Mutational analysis of a minibinder against a Pelosinus helix-turn-helix domain protein

The site on this helix-turn-helix domain protein from Pelosinus posed a problem of mixed chemistry. Leucine, isoleucine and valine side chains lay among polar and charged groups, so a binder had to cover greasy surface without stranding hydrogen-bonding partners or charges. The starting binder had 66 residues in two helices. All structures and binding effects were computed, not measured, and may be mistaken.

Target sequence: MSSNKLGNYIKNIRGNMSLRDFAKLCGISHTHIDSIEKGVDPRTNKTVRPTVETLNKISLGAGISIKKLVDLSMDITSDEIPLIQSKEAKCKDLIEFLKQPEVLLDGKLLTEEDKAKIKASLKIIFHDVKQEKKREKS

Starting binder: SRRRIRRLVRELRGAIEYRVRHMPRVLRRMEREGASEAEIRRTAQWYLDNIAYLIQLRIRLLRELQ

A model of the two together, with the target as the first chain:
């Protein structure tokens, strides 16, 4: 029997938290969370297959890696997707990655505006690190 | 199927765009609320790792459609 690995994982992450509280944390209705955990919509008996948007919300709300949720959700698992970046990946390595033409494979993935927003976020972090090092030395 | 892959490619774009738009807001809020440099860096790295994963997955799926 094909198990509902995603639903079981989410139920384990939720633990003793109520469906209502967990749903509020993720910004998803509690009935939707319940359906995902069970693997079927109890009203229609149709298999629940969460969208990537739903998985993204659970990832952001519960602090879970999106890779983990996608791996559990998809039949063709992304377990074999190469780990391009470790947890220690450098921010400027990601900036250089975003400059590559293949990131704009069909011209629609990331705009220059989107890249600029990521760059701005990285500059905030680099600025703060620089200031903290000066204070520690003084 | 190709139909499923095309749907995933569209959904992945939306997830990437959402994270790109929200990352700077979260980091600025953390800074205003007095989060440590280490906390802000960990959060930024978490966002960047997740964005990179989504981009790479989308690229792989687009190659399957070729």
């Amino acid at each position: 029997m094909s198990s509902n690995k995603l639903g079981n994982y989410i139920k384990n992450i939720r633990g003793n938290m109520s469906l209502r509280d967990f749903a509020k944390l993720c910004g998803i209705s509690h009935t939707h969370i319940d359906s995902i955990e069970k693997g079927v919509d109890p009203r229609t008996n149709k298999t629940v297959r969460p969208t990537v948007e739903t998985l993204n919300k659970i990832s952001l709300g519960a602090g879970i890696s999106i890779k983990k949720l996608v791996d559990l959700s998809m039949d063709i698992t992304s377990d074999e997707i190469p780990l391009i970046q470790s947890k220690e990946a450098k921010c400027k390595d990601l900036i250089e990655f975003l400059k590559q033409p293949e990131v704009l494979l069909d011209g629609k993935l990331l705009t220059e505006e989107d890249k600029a927003k990521i760059k701005a976020s990285l500059k905030i972090i680099f600025h703060d690190v620089k200031q903290e090092k000066k204070r520690e030395k003084s | 199927s190709r139909r499923r892959i095309r749907r995933l490619v569209r959904e992945l774009r939306g997830a990437i765009e959402y994270r790109v738009r929200h990352m700077p807001r979260v980091l600025r809020r953390m800074e205003r609320e007095g989060a440590s440099e280490a906390e802000i860096r960990r959060t930024a790295q978490w966002y960047l790792d997740n964005i990179a994963y989504l981009i790479q997955l989308r690229i792989r799926l687009l190659r399957e459609l070729q």

Each design was made from, and compared with, the best one so far, called the template. All mutations were in the binder.

(1) For binding the target, tryptophan 46 to phenylalanine was predicted to be beneficial. On the second helix, tryptophan had covered target Ser59, Leu60 and Gly63. The smaller ring lay against Gly63 and Ile64, the binder shifted, and its Tyr53 reached target Leu83. Less bulk may have allowed a closer fit. This design became the template.

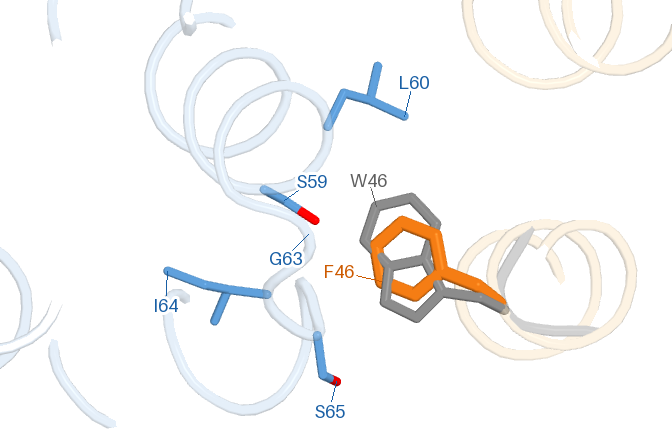
Tryptophan 46 to phenylalanine near target Ser59, Leu60, Gly63 and Ile64, with the old side chain gray, the new one orange and target residues blue. Dashes in these pictures mark polar contacts in a single prediction; only those that persist from model to model count as bonds in the text.

(2) Glutamine 56 to aspartate, compared with the template, produced looser predicted binding. This second-helix glutamine had contacted target Leu83 and Ile84, hydrogen bonding to the latter's backbone. Aspartate made no lasting contact, and binder Tyr53 and Arg60 lost target Leu83 and Ile81, respectively. A negative charge may have suited this nonpolar loop poorly.

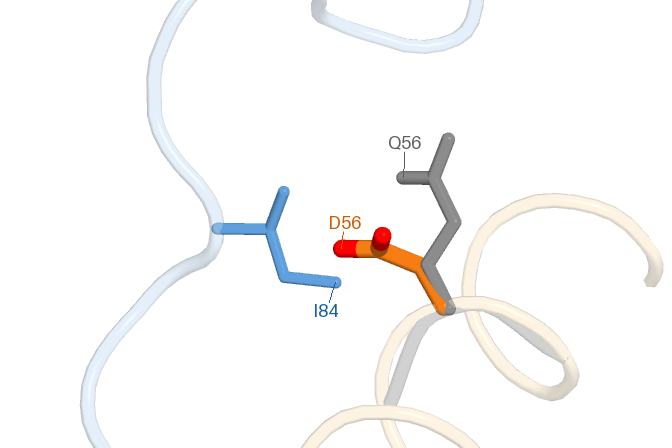
Glutamine 56 to aspartate, with target Ile84.

(3) Asparagine 50 to tryptophan likely made the design a far looser binder than the template. Asparagine, on the second helix, had rested against target Ile66 and hydrogen bonded to its backbone. With tryptophan the complex could not be modelled reliably, suggesting too little room for an indole ring.

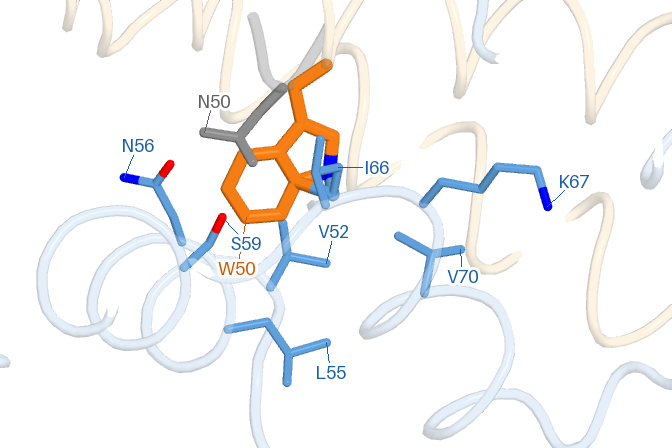
Asparagine 50 to tryptophan, with target Ser59, Ile66 and Lys67.

(4) Together, tyrosine 53 to arginine and leucine 57 to methionine were predicted to be highly detrimental. Tyr53 had spanned target Ile66, Lys67, Val70 and Leu83, while Leu57 only grazed that surface. No dependable binding mode remained. Replacing an aromatic ring with a cation beside Lys67 was a plausible cause, although the mutations were not separated.

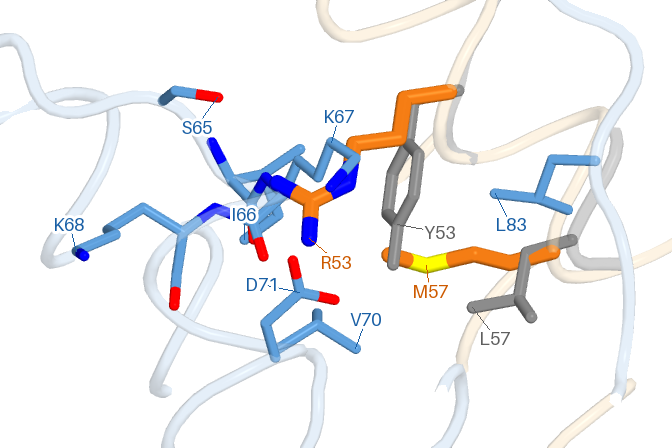
Tyrosine 53 to arginine and leucine 57 to methionine, with target Ile66, Lys67, Val70 and Leu83.

(5) Glutamine 56 to serine produced predicted binding about equivalent to the template's. The binder moved, and serine kept neither the contacts with target Leu83 and Ile84 nor the backbone hydrogen bond. These interactions therefore seemed dispensable, and their loss alone could not explain the aspartate result. Glutamine was retained.

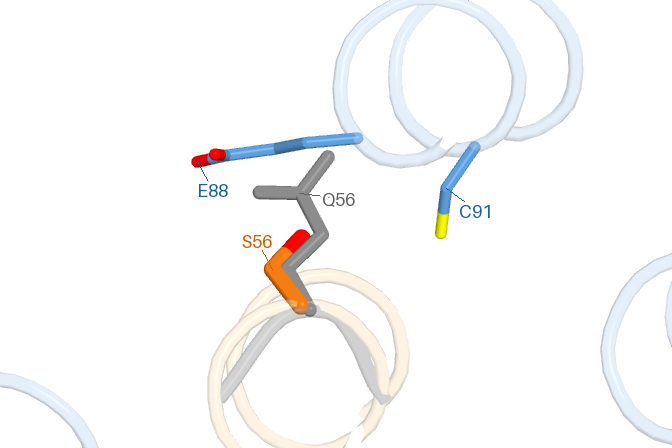
Glutamine 56 to serine, with target Glu88 and Cys91.

(6) Glutamate 31 to isoleucine likely left the binder neither tighter nor looser. This first-helix position, previously clear of the target, met its Asp128 and Val129. In a shifted arrangement, binder Arg13, Ala52 and Ile55 reached target Lys108, Ile84 and Leu109, respectively, while Arg60 left Ile81. The new contacts brought no net gain, and the template stood.

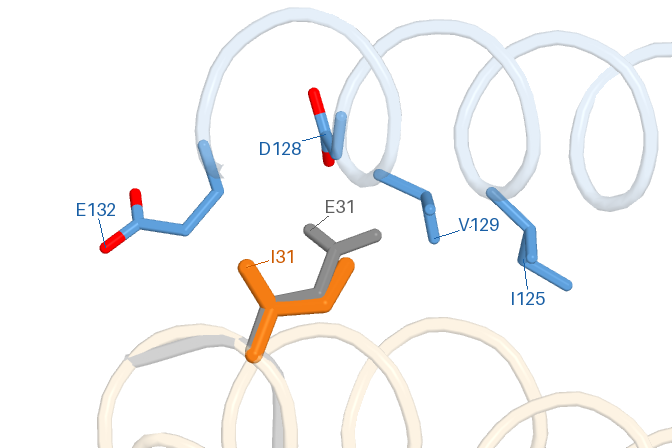
Glutamate 31 to isoleucine, with target Asp128 and Val129.

(7) Glutamate 31 to alanine with asparagine 50 to arginine was computed to be highly detrimental. The binder could no longer be placed with any certainty. Because Glu31 had made no stable contact and had tolerated isoleucine, suspicion fell on arginine, another large residue facing target Ile66.

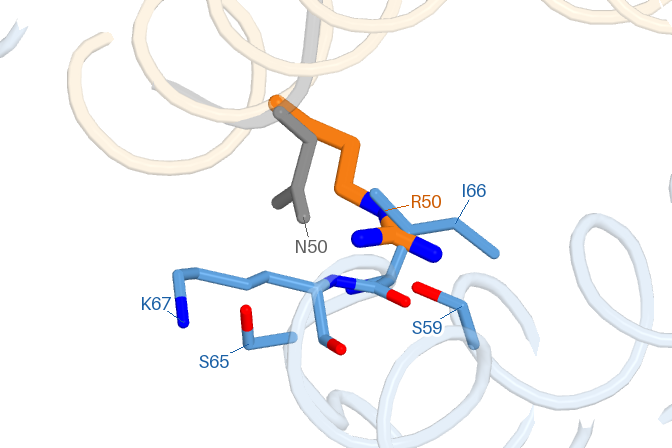
Asparagine 50 to arginine, with target Ser59, Ile66 and Lys67.

(8) Methionine 23 to valine produced much looser predicted binding. Methionine, on the first helix, had only brushed target Ser121, yet valine left the binder's position unresolved. So light a contact did not explain the size of the loss.

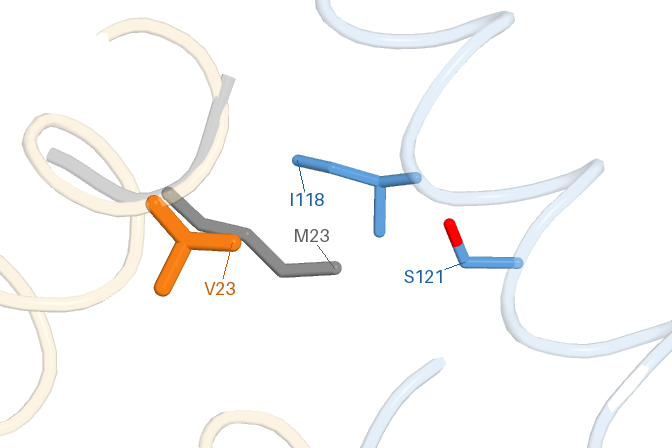
Methionine 23 to valine, with target Ile118 and Ser121.

(9) Arginine 19 to lysine with glutamine 56 to histidine likely made a far looser binder. Arg19, on the first helix, had hydrogen bonded to target Asn56 and Ser59 and leaned on Leu60, while Gln56 had met target Leu83 and Ile84. No credible complex emerged. Lysine lacks arginine's broad hydrogen-bonding head, but histidine could equally have been responsible.

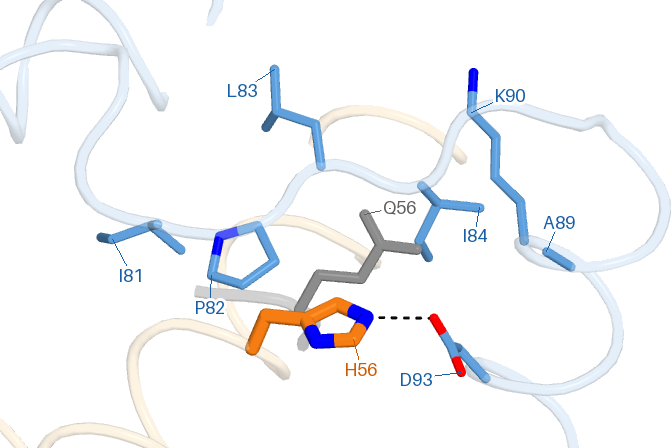
Glutamine 56 to histidine, with target Ile81, Leu83 and Ile84.

(10) As far as binding went, proline 24 to asparagine was predicted to be detrimental. A faint contact with target Ile118 disappeared and binder Arg60 lost target Ile81, although Ala15 and His22 gained contacts with target Asn56 and Leu60. Removing proline may have altered the shape of the first helix.

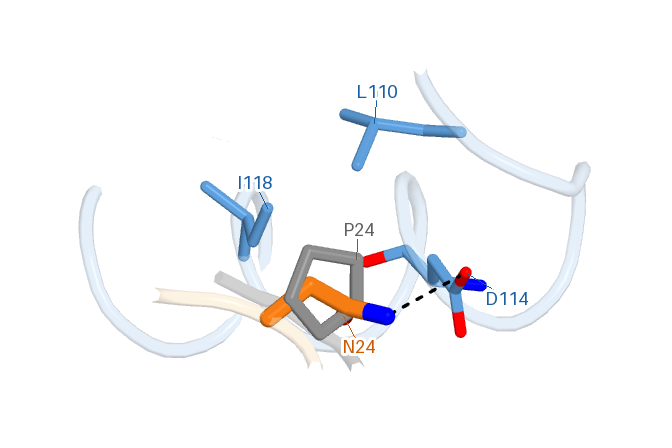
Proline 24 to asparagine, with target Leu110, Asp114 and Ile118.

(11) Glutamine 56 to methionine produced looser predicted binding than the template. The binder settled differently, carrying this side chain from target Leu83 and Ile84 to Leu105, Asp114 and Ile118. Binder Leu48 exchanged target Leu122 for Asp93, a poor partner for a hydrocarbon. The nonpolar methionine may have encouraged a less complementary arrangement.

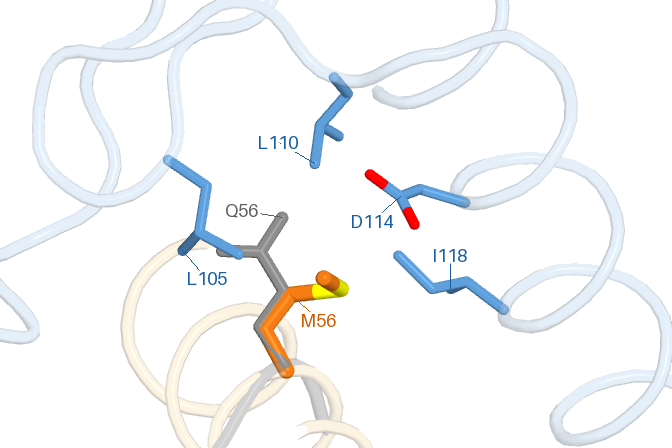
Glutamine 56 to methionine, with target Leu105, Asp114 and Ile118.

(12) Glutamate 11 to arginine with alanine 44 to valine likely made a much looser binder. Glu11, on the first helix, had contacted target Thr51 and Val52 and accepted a hydrogen bond from the Val52 backbone. Arginine stayed near Val52 and formed a salt bridge with target Glu53, but lost that hydrogen bond. Val44 gave up alanine's marginal contact with target Ile125, and the binder shifted. The salt bridge apparently could not offset the combined changes.

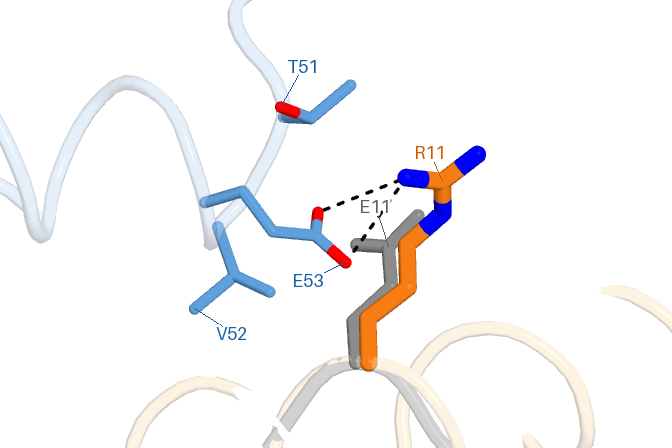
Glutamate 11 to arginine, with target Thr51, Val52 and Glu53.

(13) Asparagine 50 to glycine was predicted to be beneficial. Glycine gave up the backbone hydrogen bond and hardly met target Ile66, but binder Arg19 now reached that residue, while Arg60 lost target Ile81. Given the tryptophan and arginine designs, free space here seemed worth more than a hydrogen bond. This design became the template.

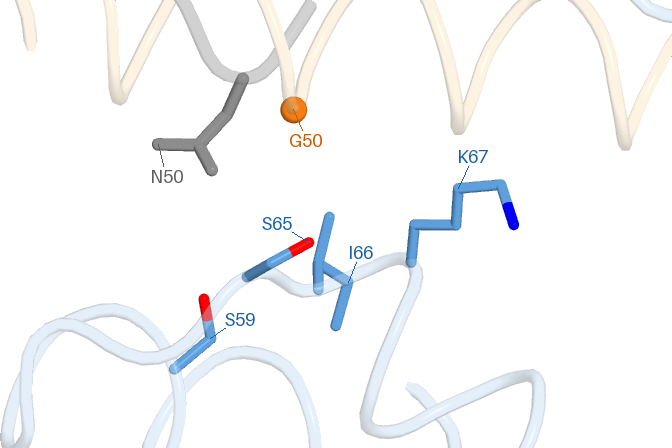
Asparagine 50 to glycine, with target Ser59, Ile66 and Lys67.

(14) Alanine 15 to aspartate produced far looser predicted binding than the new template. Alanine, on the first helix, had touched target Asn56, and aspartate also reached Val52. However, binder Glu11 lost its hold on target Thr51 and Val52, including the hydrogen bond. A second carboxylate one turn away may have repelled Glu11, and would be costly to bury against valine.

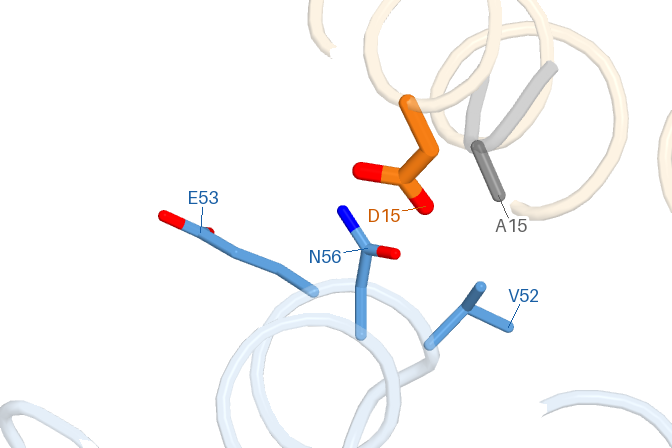
Alanine 15 to aspartate, with target Val52, Glu53 and Asn56.

(15) Glutamate 17 to arginine with arginine 19 to lysine likely made a looser binder. Position 17, previously unengaged, formed a salt bridge with target Asp114, as did binder Arg21, which also approached the like-charged target Lys117. Lys19 kept a hydrogen bond to target Asn56 but lost Ser59, Leu60 and Ile66. Those losses may have outweighed the new ion pairs, though neither mutation was tested alone.

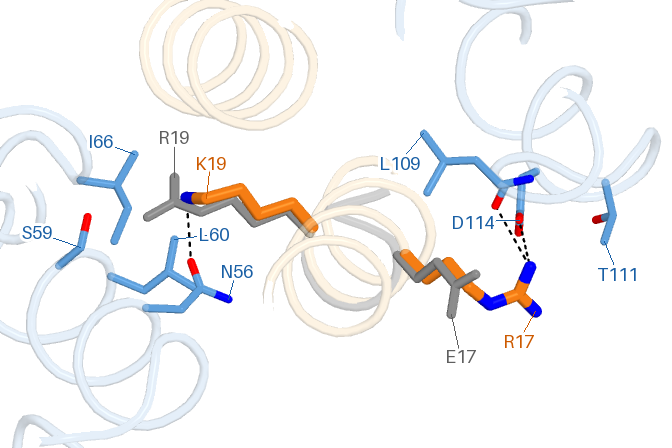
Glutamate 17 to arginine and arginine 19 to lysine, with target Asn56, Ser59, Leu60 and Asp114.

(16) Alanine 15 to valine with glutamine 45 to arginine was predicted to be beneficial. Valine contacted target Val52 as well as Asn56, as aspartate had, but without a charge and without dislodging binder Glu11. Position 45, on the second helix, stayed peripheral near target Lys87, and binder Tyr53 lost target Ile66. Valine's nonpolar contact was the likelier source of the gain, but this was not isolated. Both mutations entered the template.

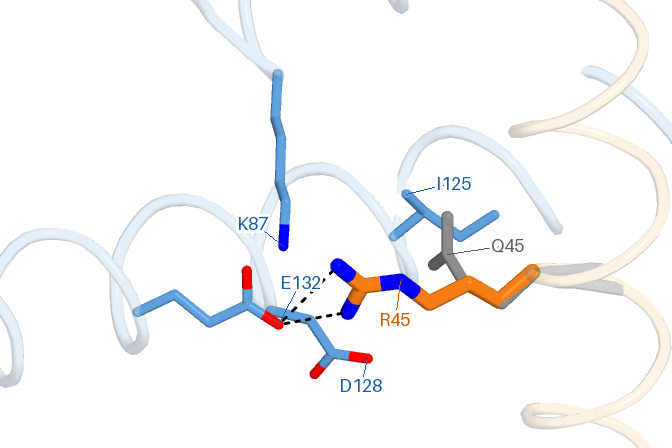
Glutamine 45 to arginine, with target Lys87, Asp128 and Glu132.

(17) Phenylalanine 46 to tyrosine with tyrosine 53 to arginine produced much looser predicted binding. Phe46 had sat against target Gly63 and Ile64, while Tyr53 had contacted Lys67, Val70 and Ile81 and hydrogen bonded to Asp71. The variant gave no trustworthy complex. This repeated the outcome of the earlier design containing Arg53, although the hydroxyl added at position 46 might also have contributed.

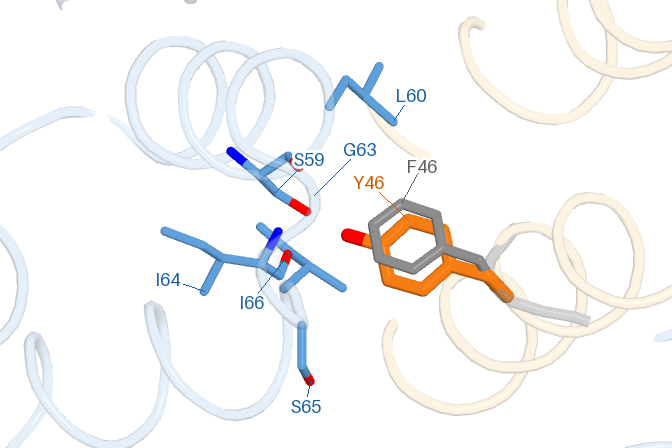
Phenylalanine 46 to tyrosine, with target Leu60, Gly63 and Ile64.

(18) Glutamate 17 to tyrosine with arginine 19 to leucine likely made the binder neither tighter nor looser. Tyr17 reached target Ile125, and Leu19 contacted target Asn56 and Leu60 without arginine's hydrogen bonds. The binder shifted, its Val15 gaining target Glu53 and its Tyr18 losing Leu60. Nonpolar contacts may have compensated for the polar ones lost. The template was unchanged.

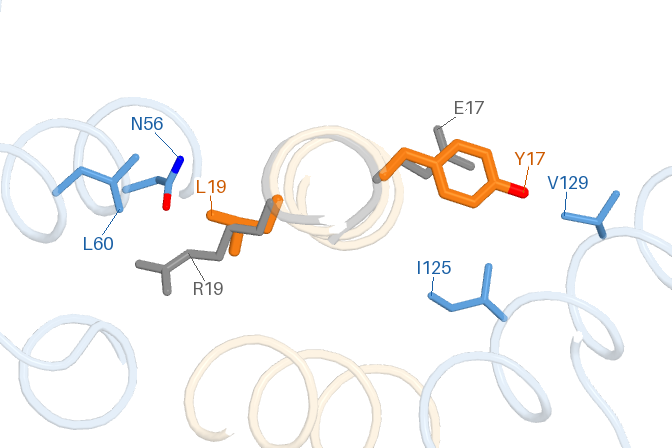
Glutamate 17 to tyrosine and arginine 19 to leucine, with target Asn56, Leu60 and Ile125.

The best design overall was design 16, which carried alanine 15 to valine, glutamine 45 to arginine, tryptophan 46 to phenylalanine and asparagine 50 to glycine. It was predicted to bind far better than the starting binder, and its interface was modelled with confidence.

Final binder: SRRRIRRLVRELRGVIEYRVRHMPRVLRRMEREGASEAEIRRTARFYLDGIAYLIQLRIRLLRELQ

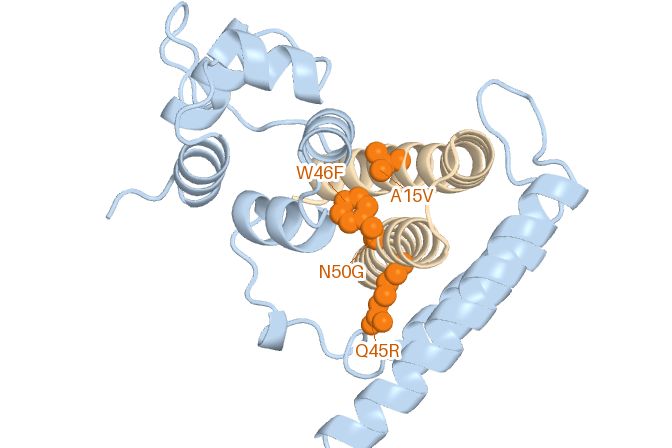
The final complex, with the target pale blue, the binder pale orange and side chains that differ from the start as orange spheres.

On the binder's first helix, the predictions favored Glu11 accepting a hydrogen bond from the target Val52 backbone, with a small nonpolar residue beside it at position 15. Arg19 linked target Asn56, Ser59, Leu60 and Ile66, although leucine was tolerated there alongside Tyr17. Met23 and Pro24 were best left alone. On the second helix, they favored phenylalanine at 46 against target Gly63 and Ile64, glycine at 50 to leave room for target Ile66, and tyrosine at 53 to cover target Val70 and hydrogen bond to Asp71. Binder Leu48, never varied, met target Leu94, Leu122 and Ile125.

The predictions disfavored bulk at binder position 50, aspartate at 15 or 56, and methionine at 56. Arginine at 11 or 53 and lysine at 19 also fared poorly, though only in paired mutations. Close fit and complementary chemistry appeared to matter more than added salt bridges or extra contacts.